# Mutational analysis of a nanobody designed against a beta flower domain

The target was a 4-fold beta flower domain-containing protein from Acidobacteriota.

Target sequence: MERPLYDLNGQAVAYIADDGERTICLWNGLAVAYIDEQLDCYGWNGQCLGWIEGGVLFDDRGQGVGFLRAEYSTRLRSEPGRQAKIVKRAKHPKSPPCPRPARPRGNSHLPLIDFLKAGAIDRA

Starting nanobody, numbered sequentially: QVQLAESGGGLVQPGGSLRLSCSASGGIFRDYVMGWYRQAPGKQRELVASISLGRGERTNYADSVKGRFTISRDNVEKRVYLEMNNLKPEDTAVYYCNAESVFSEYWGQGTQVTVSS

Modelled complex:
């Protein structure tokens, strides 16, 4: 099952594809990012965007920008239908990983959709 | 759910060695980054070592333990190990096993390591 990635308002804006590569696809089917073997989040463009910790996606400042566990919200919004996946292009080489602060630094003001689009190499 | 159980802690003299083991049950073991953390009294918990999910091709170590400690995983037996050599009094702490996937995180109950002159 391809589990949703929720923004901080409980809206599913992306999902983790069941393709063996932990690809993050936007709801329109575009691959924009992925989670590597150390749980760092990279854009398709190779930029380190953040990381996963405890089912929360953090940005490169250590601020929470989204979450993968439905139970983290008391108010999940209804999910629209997903569009067909767009054919993936080759990933760009990875940049160095983001430094991780020792403690989370609250919530990001950047919407999850904009955070993920920063990883795209195709028009989002 | 994943359940983690640590073993191998104990009292050892400075310069000695210990091998910690963590057994995992539940879940799909290969989906987890496995790690060892430690916490001394009055201090914050800190990462000691981690090993990537899957075949464990990447490892990370705290600077204070590099060259002395080695993390490894056995995906058949669903275990992660920490070989600790040349132990020092500052290594004294409760050591915790950690398992983290994209979706969830689990902790063991901890095992005490005491290095006493």
């Amino acid at each position: 099952m391809e589990r949703p990635l929720y923004d901080l308002n409980g809206q599913a804006v992306a999902y983790i594809a069941d393709d063996g590569e932990r690809t993050i696809c936007l709801w329109n089917g575009l691959a924009v990012a992925y989670i590597d073997e150390q749980l760092d989040c990279y854009g398709w463009n190779g930029q380190c965007l953040g990381w996963i910790e405890g089912g929360v996606l953090f940005d490169d400042r250590g601020q929470g920008v989204g979450f993968l566990r439905a139970e983290y919200s008391t108010r999940l919004r209804s999910e629209p239908g997903r569009q067909a996946k767009i054919v993936k292009r080759a990933k760009h080489p990875k940049s160095p990983p983001c430094p991780r602060p020792a403690r989370p630094r609250g919530n990001s003001h950047l919407p999850l959709i904009d955070f993920l689009k920063a990883g795209a190499i195709d028009r989002a | 759910q994943v359940q983690l159980a640590e073993s191998g802690g104990g009292l050892v003299q400075p310069g000695g060695s210990l091998r910690l083991s963590c057994s995992a049950s539940g879940g799909i073991f290969r989906d987890y980054v496995m790690g060892w953390y430690r916490q001394a009294p009055g201090k914050q918990r800190e990462l000691v070592a981690s090993i990537s999910l899957g075949r464990g091709e990447r490892t990370n170590y705290a600077d204070s333990v590099k060259g002395r400690f080695t993390i490894s995983r056995d995906n058949v037996e669903k275990r992660v190990y920490l070989e600790m050599n040349n132990l020092k009094p500052e290594d004294t702490a409760v050591y915790y096993c950690n398992a983290e996937s994209v979706f969830s995180e689990y902790w063991g109950q901890g095992t005490q390591v005491t290095v006493s002159s």

All structures and outcomes described here were computed, and no affinity was measured.

## 1. Leu53→Glu/Ser101→Phe

In the starting binder, the first reference, Leu53 of CDR2 packed against target Arg22 and Glu37 and formed a backbone hydrogen bond with the latter. Ser101 of CDR3 grazed target Leu39 and Ile52. Together, the mutations sharply decreased predicted affinity, leaving no reliable pose. A carboxylate near target Glu37 may have been repelled, or the phenyl ring may have crowded the interface.

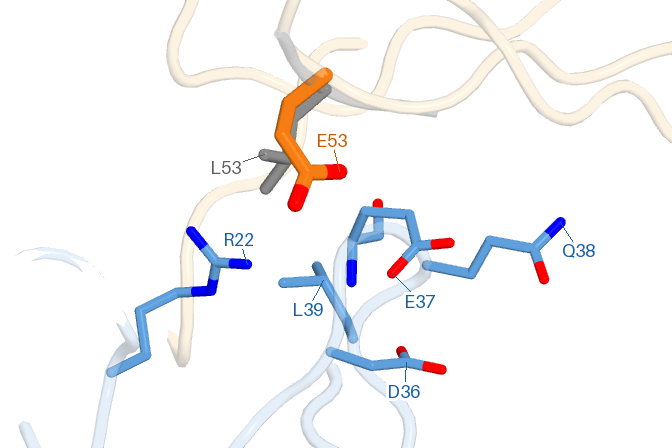
Leu53→Glu overlaid on the reference pose near target Arg22 and Glu37, with the old side chain gray, the new orange and target residues blue. Dashes in these pictures mark polar contacts in a single prediction; the discussion ignores those that don't recur across predictions.

## 2. Phe103→Val

Binder Phe103, in CDR3, lay against target Arg3, Ile16 and Leu68. The valine variant was a weaker predicted binder than the reference and could not be placed confidently. In this version of the loop, the shorter side chain perhaps failed to span that patch.

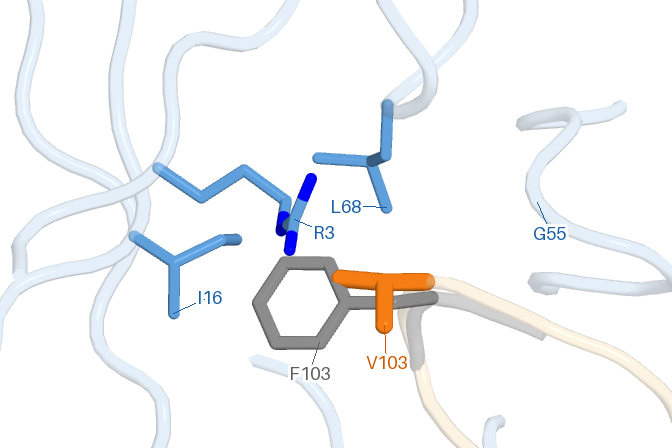
Phe103→Val with target Arg3, Ile16 and Leu68.

## 3. Ser101→Met

Binder Ser101, only lightly touching target Leu39 and Ile52, was now lengthened on its own. Modelled binding trailed that of the reference, and the pose was uncertain. Although methionine suits hydrophobic neighbours, there may have been too little room for it.

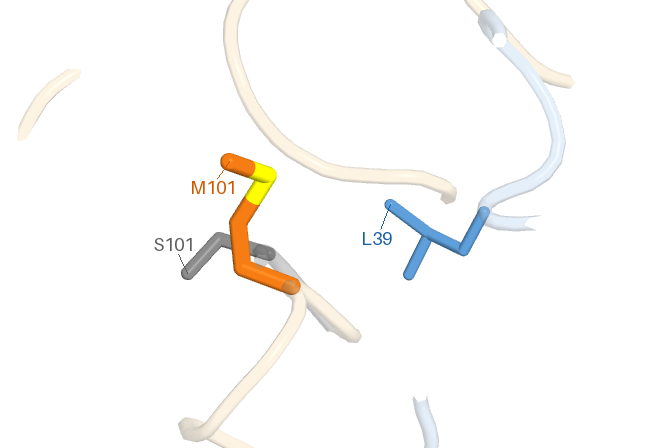
Ser101→Met overlaid on the reference pose beside target Leu39.

## 4. Ser101→Arg/Ser104→Arg

Arginines replaced two marginal binder contacts, Ser101 near target Leu39 and Ile52, and Ser104 near target Arg69. Predicted binding was greatly reduced, with no dependable pose. Bulk at 101 and repulsion between position 104 and the target arginine were both plausible causes.

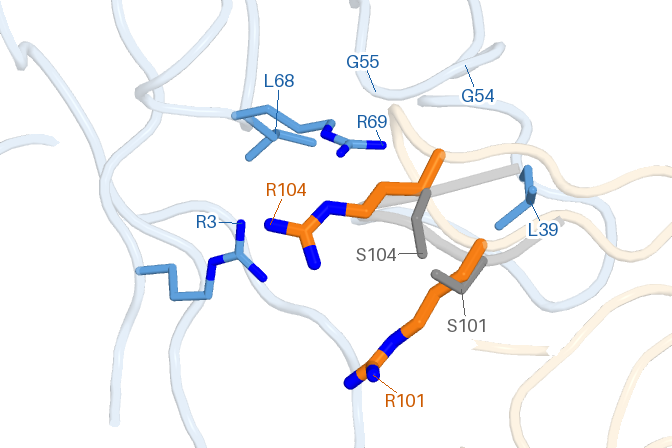
Ser101→Arg/Ser104→Arg overlaid on the reference pose near target Arg3, Leu39 and Arg69.

## 5. Arg58→Pro

Binder Arg58, in CDR2, formed a salt bridge with target Glu37 and a hydrogen bond with Gln38, packing against both, but lay close to the target's like-charged Lys94. Proline markedly decreased computed affinity, and no convincing complex emerged. Losing the polar contacts probably outweighed any relief of repulsion, and proline may also have distorted the backbone.

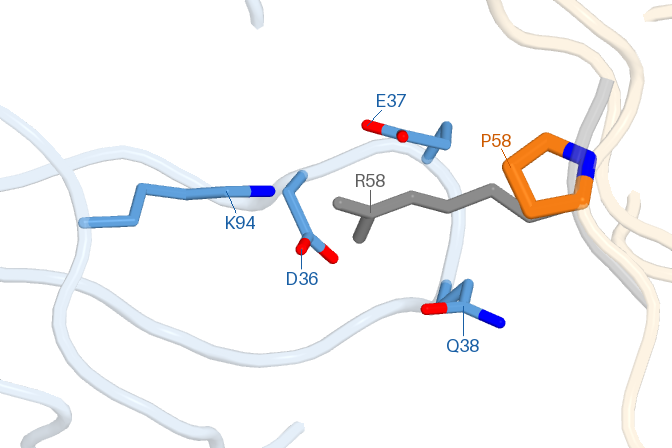
Arg58→Pro overlaid on the reference pose near target Glu37, Gln38 and Lys94.

## 6. Val102→Phe

Binder Val102 rested on target Arg22 and Ile35. With phenylalanine there, the nanobody was predicted to bind more weakly than the reference, and its placement was unreliable. The ring may have been too large for a site that accommodated valine.

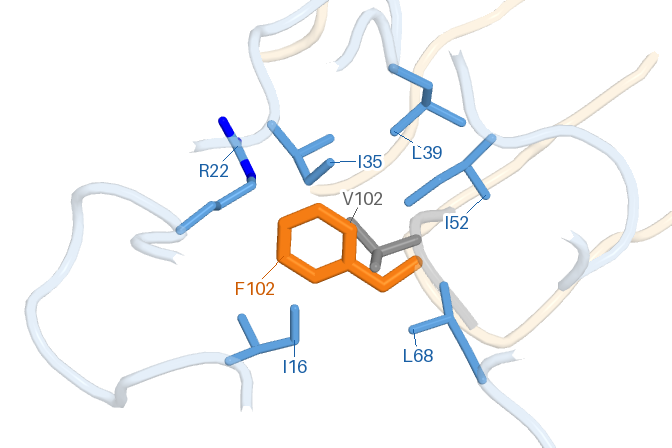
Val102→Phe with target Arg22, Ile35 and Ile52.

## 7. Glu100→Pro/Ser101→Arg

Binder Glu100 packed against target Leu39 and Glu53 and hydrogen-bonded to the Gly54 backbone, while binder Ser101 made little contact. The variant's modelled binding fell far behind that of the reference, without a settled pose. Proline could not supply that side-chain hydrogen bond, and arginine again added bulk at 101, so either might have been responsible.

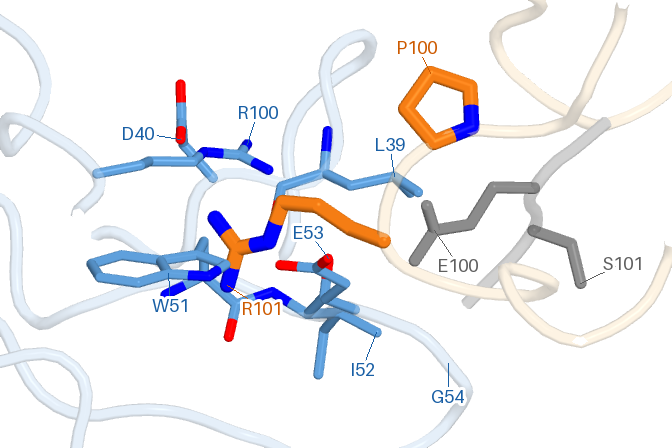
Glu100→Pro/Ser101→Arg overlaid on the reference pose near target Leu39, Glu53 and Gly54.

## 8. Val33→Arg/Val102→Tyr

Binder Val33, in CDR1, contacted target Gln38 and Leu39, and binder Val102 contacted target Arg22 and Ile35. Binding after both mutations was predicted to be reduced, and the pose was doubtful. The result echoed that of phenylalanine at 102, although placing a long, charged residue against target Leu39 may also have contributed.

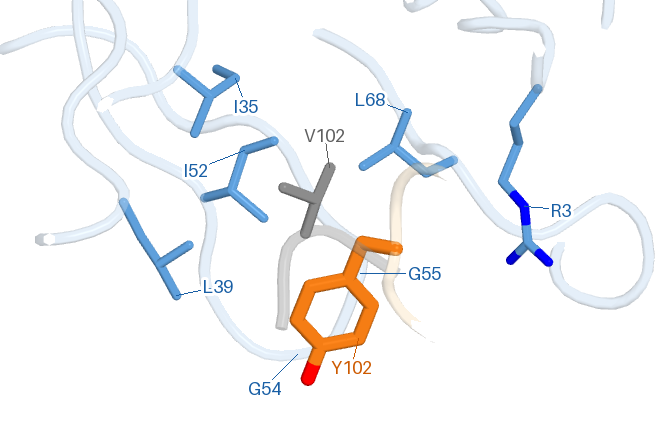
Val102→Tyr with target Ile35, Leu39 and Ile52.

## 9. Arg55→Leu/Glu57→Asp

Neither Arg55 nor Glu57 of the binder's CDR2 touched the target consistently. The mutations decreased predicted affinity and left the complex poorly defined. The contacts did not explain this, though an indirect effect on loop shape was possible.

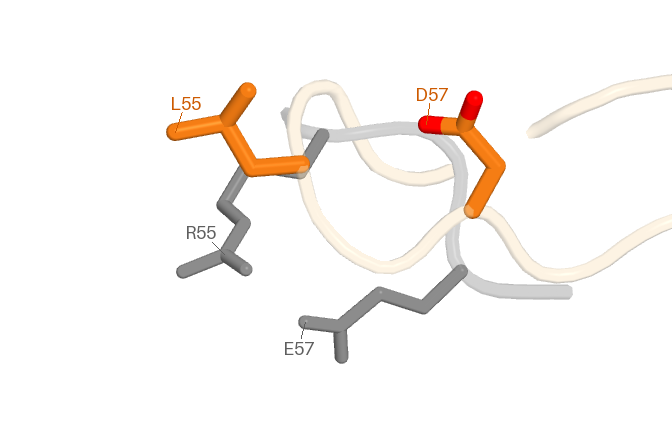
Arg55→Leu/Glu57→Asp overlaid on the reference pose, with no target residue close enough to draw.

## 10. Phe103→Leu/Ser104→Gly

Binder Phe103 covered target Arg3, Ile16 and Leu68, and binder Ser104 brushed target Arg69. The variant was a weaker modelled binder than the reference, with no trustworthy pose. Leucine may have covered less of the patch, or glycine may have loosened the loop.

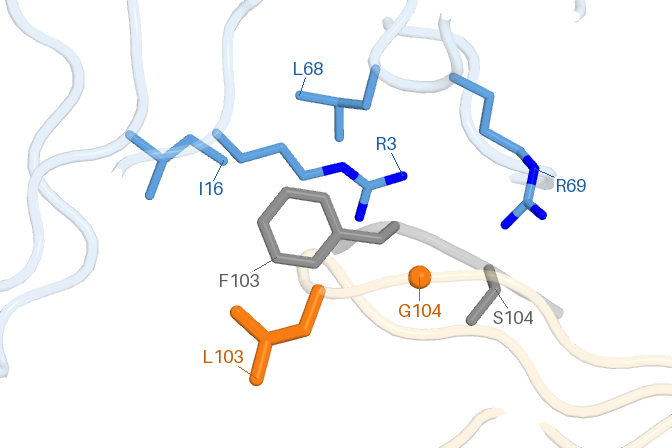
Phe103→Leu/Ser104→Gly with target Arg3, Ile16, Leu68 and Arg69.

## 11. Ser104→Tyr

Binder Ser104, at the edge of contact with target Arg69, was exchanged for an aromatic residue. Predicted binding surpassed that of the reference, which this variant replaced. Tyr104 packed against target Arg3 and hydrogen-bonded to it, while binder Glu105 ceased to pack against target Gly54. Tyrosine probably suited this basic region because it offered an arginine both a ring and a hydroxyl without adding positive charge.

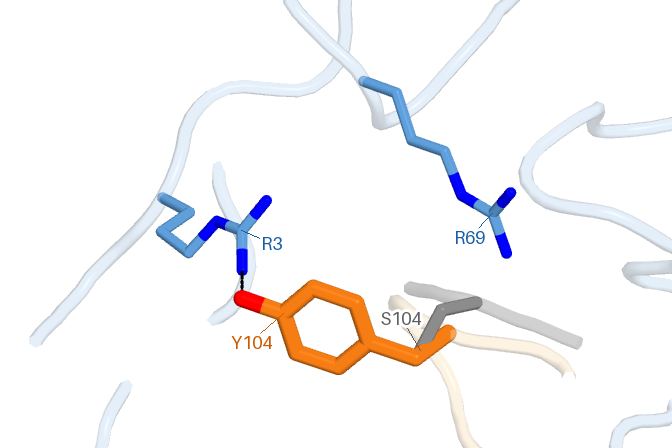
Ser104→Tyr with target Arg3 and Arg69.

## 12. Glu100→Lys/Glu105→Ser

In the Tyr104 reference, binder Glu100 lay against target Leu39 and Glu53 and hydrogen-bonded to the Gly54 backbone. Binder Glu105 skimmed target Gly54 and Arg69. Computed binding improved after the two mutations, and both were carried forward.

Lys100 formed a salt bridge with target Glu53, whereas Ser105 made only faint contacts. Binder Val102 moved from target Arg22 and Ile35 to Ile52, binder Phe103 left target Ile16, and both gained backbone hydrogen bonds with target Gly55. Replacing like charges with an ion pair was an attractive explanation, but neither mutation was tested alone.

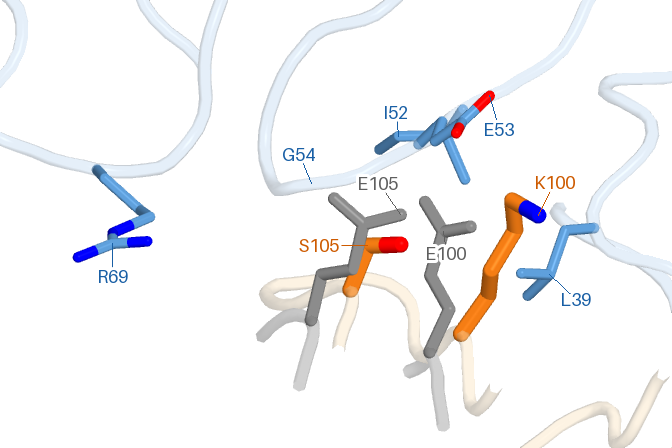
Glu100→Lys/Glu105→Ser with target Glu53, Gly54 and Arg69.

## 13. Val102→Gly/Ser105→Asp

Binder Val102 now packed against target Ile52 and paired with the Gly55 backbone, while binder Ser105 lightly touched target Glu53 and Gly54. These mutations decreased predicted affinity substantially, and no credible pose remained. Glycine may have cost packing and loop rigidity, while aspartate may have been repelled by target Glu53.

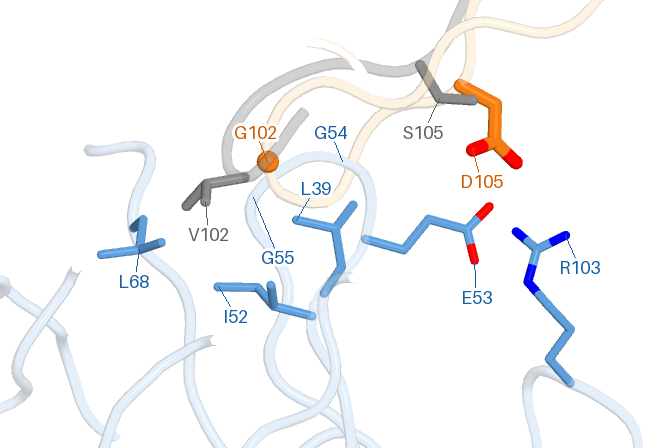
Val102→Gly/Ser105→Asp overlaid on the reference pose near target Ile52, Glu53 and Gly55.

## 14. Leu53→Asn

Binder Leu53 still packed against target Arg22 and Glu37, with a backbone hydrogen bond to the glutamate. The asparagine variant was a far weaker predicted binder than the reference and could not be positioned reliably. Like the earlier glutamate variant, it suggested that this site favored a nonpolar side chain, probably for contact with the aliphatic parts of those charged residues.

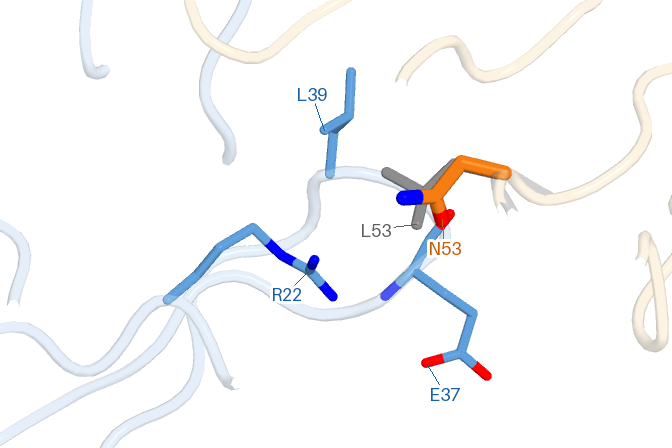
Leu53→Asn overlaid on the reference pose near target Arg22, Glu37 and Leu39.

## 15. Lys100→His/Tyr104→Leu

In the reference, binder Lys100 formed its salt bridge with target Glu53, and binder Tyr104 now rested on target Arg69. Modelled binding by the variant trailed far behind. His100 packed against target Leu39 and Glu53 and hydrogen-bonded to target Arg100, but made no salt bridge. Leu104 only grazed target Gly54, and binder Leu53 lost contact with target Arg22. New hydrogen bonds to target Gln38 and Gly54 apparently could not offset these losses.

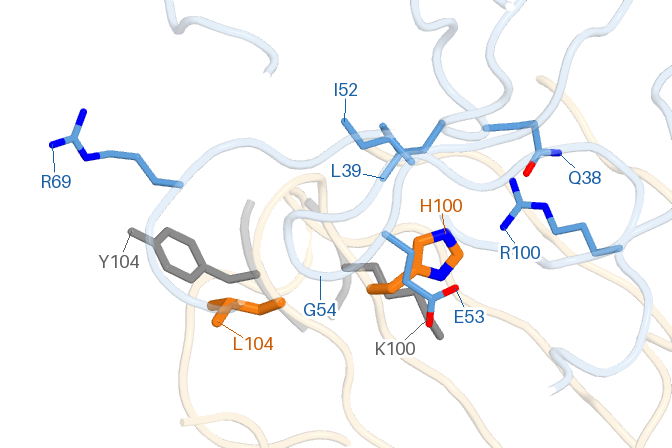
Lys100→His/Tyr104→Leu with target Glu53, Arg69 and Arg100.

## 16. Ser101→Gly/Phe103→Val

Binder Ser101 brushed target Leu39 and Gly54, while binder Phe103 packed against target Arg3 and Leu68 and paired with the Gly55 backbone. Predicted binding improved, and the variant became the reference.

Gly101 remained marginal, and binder Val102 lost contact with target Ile52. Val103 kept the backbone hydrogen bond and packed against target Arg3 and Arg69. Since valine alone had been unfavorable in the starting design, its acceptance probably depended on the glycine, the intervening mutations, or both.

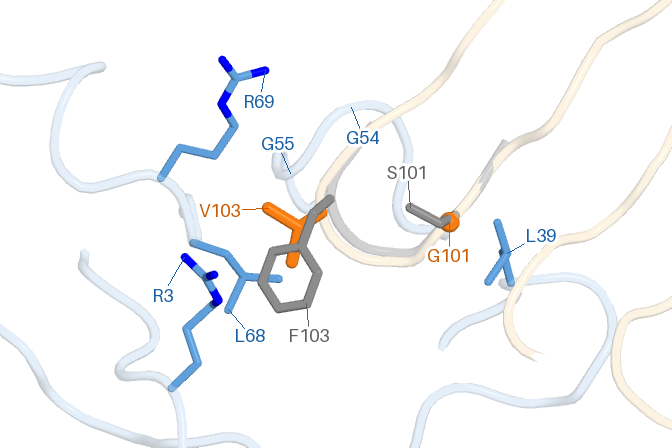
Ser101→Gly/Phe103→Val with target Arg3, Leu39, Gly55 and Arg69.

## 17. Ser52→Asn/Arg58→Ile

Binder Ser52 packed against target Glu37, and binder Arg58 formed a salt bridge with it while also contacting target Gln38. The mutations greatly decreased computed affinity and left no well-defined pose. As with proline at 58, loss of the salt bridge was a likely cause, although the larger asparagine could have contributed.

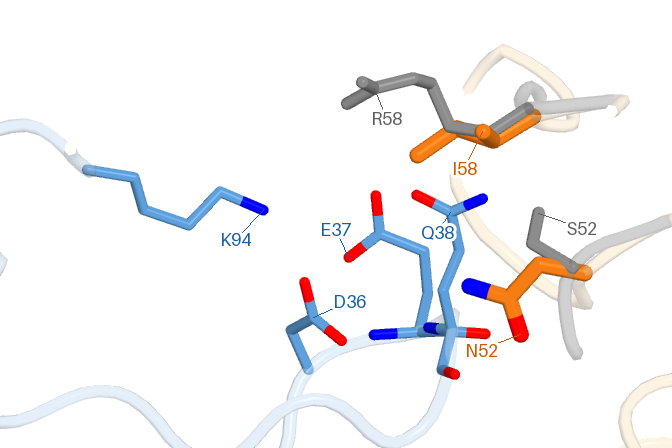
Ser52→Asn/Arg58→Ile overlaid on the reference pose near target Glu37, Gln38 and Lys94.

## The final design and the target's preferences

Variant 16 was the best overall, carrying Glu100→Lys/Ser101→Gly/Phe103→Val/Ser104→Tyr/Glu105→Ser, all in CDR3. Its interface was confidently modelled, and its predicted binding far exceeded that of the starting nanobody.

Final sequence: QVQLAESGGGLVQPGGSLRLSCSASGGIFRDYVMGWYRQAPGKQRELVASISLGRGERTNYADSVKGRFTISRDNVEKRVYLEMNNLKPEDTAVYYCNAKGVVYSYWGQGTQVTVSS

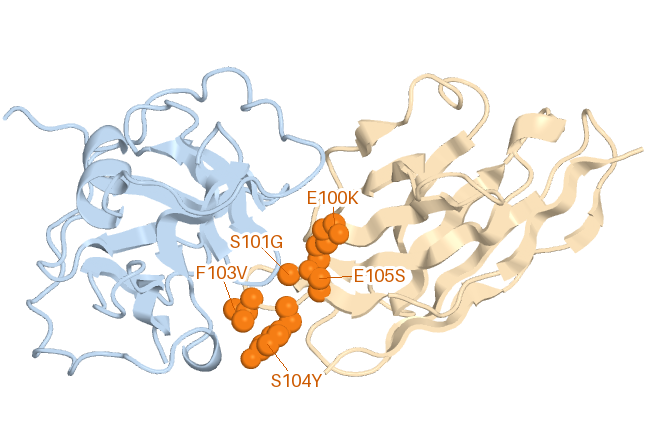
The final complex, with the target pale blue, the binder pale orange and side chains differing from the start as orange spheres.

The predictions favored a positive charge opposite each of two target glutamates, with binder Arg58 facing Glu37 and binder Lys100 facing Glu53. Around these, they favored nonpolar binder Leu53 against target Arg22 and Glu37, and the retention of binder Val33 against target Gln38 and Leu39 and small Ser52 beside target Glu37.

In CDR3, the preferred arrangement was a very small residue at 101, valines at 102 and 103 with backbones bonded to target Gly55, and tyrosine at 104 beside the target's Arg3 and Arg69. Valine at 103 was favored only in the remodelled loop. The predictions argued against polar residues at binder position 53, loss of the charge at 58, bulk at 101 and aromatic rings at 102. Evidence from paired mutations also cautioned, less firmly, against proline or histidine at 100, glycine at 102, arginine at 33 or 104, and an acidic residue at 105.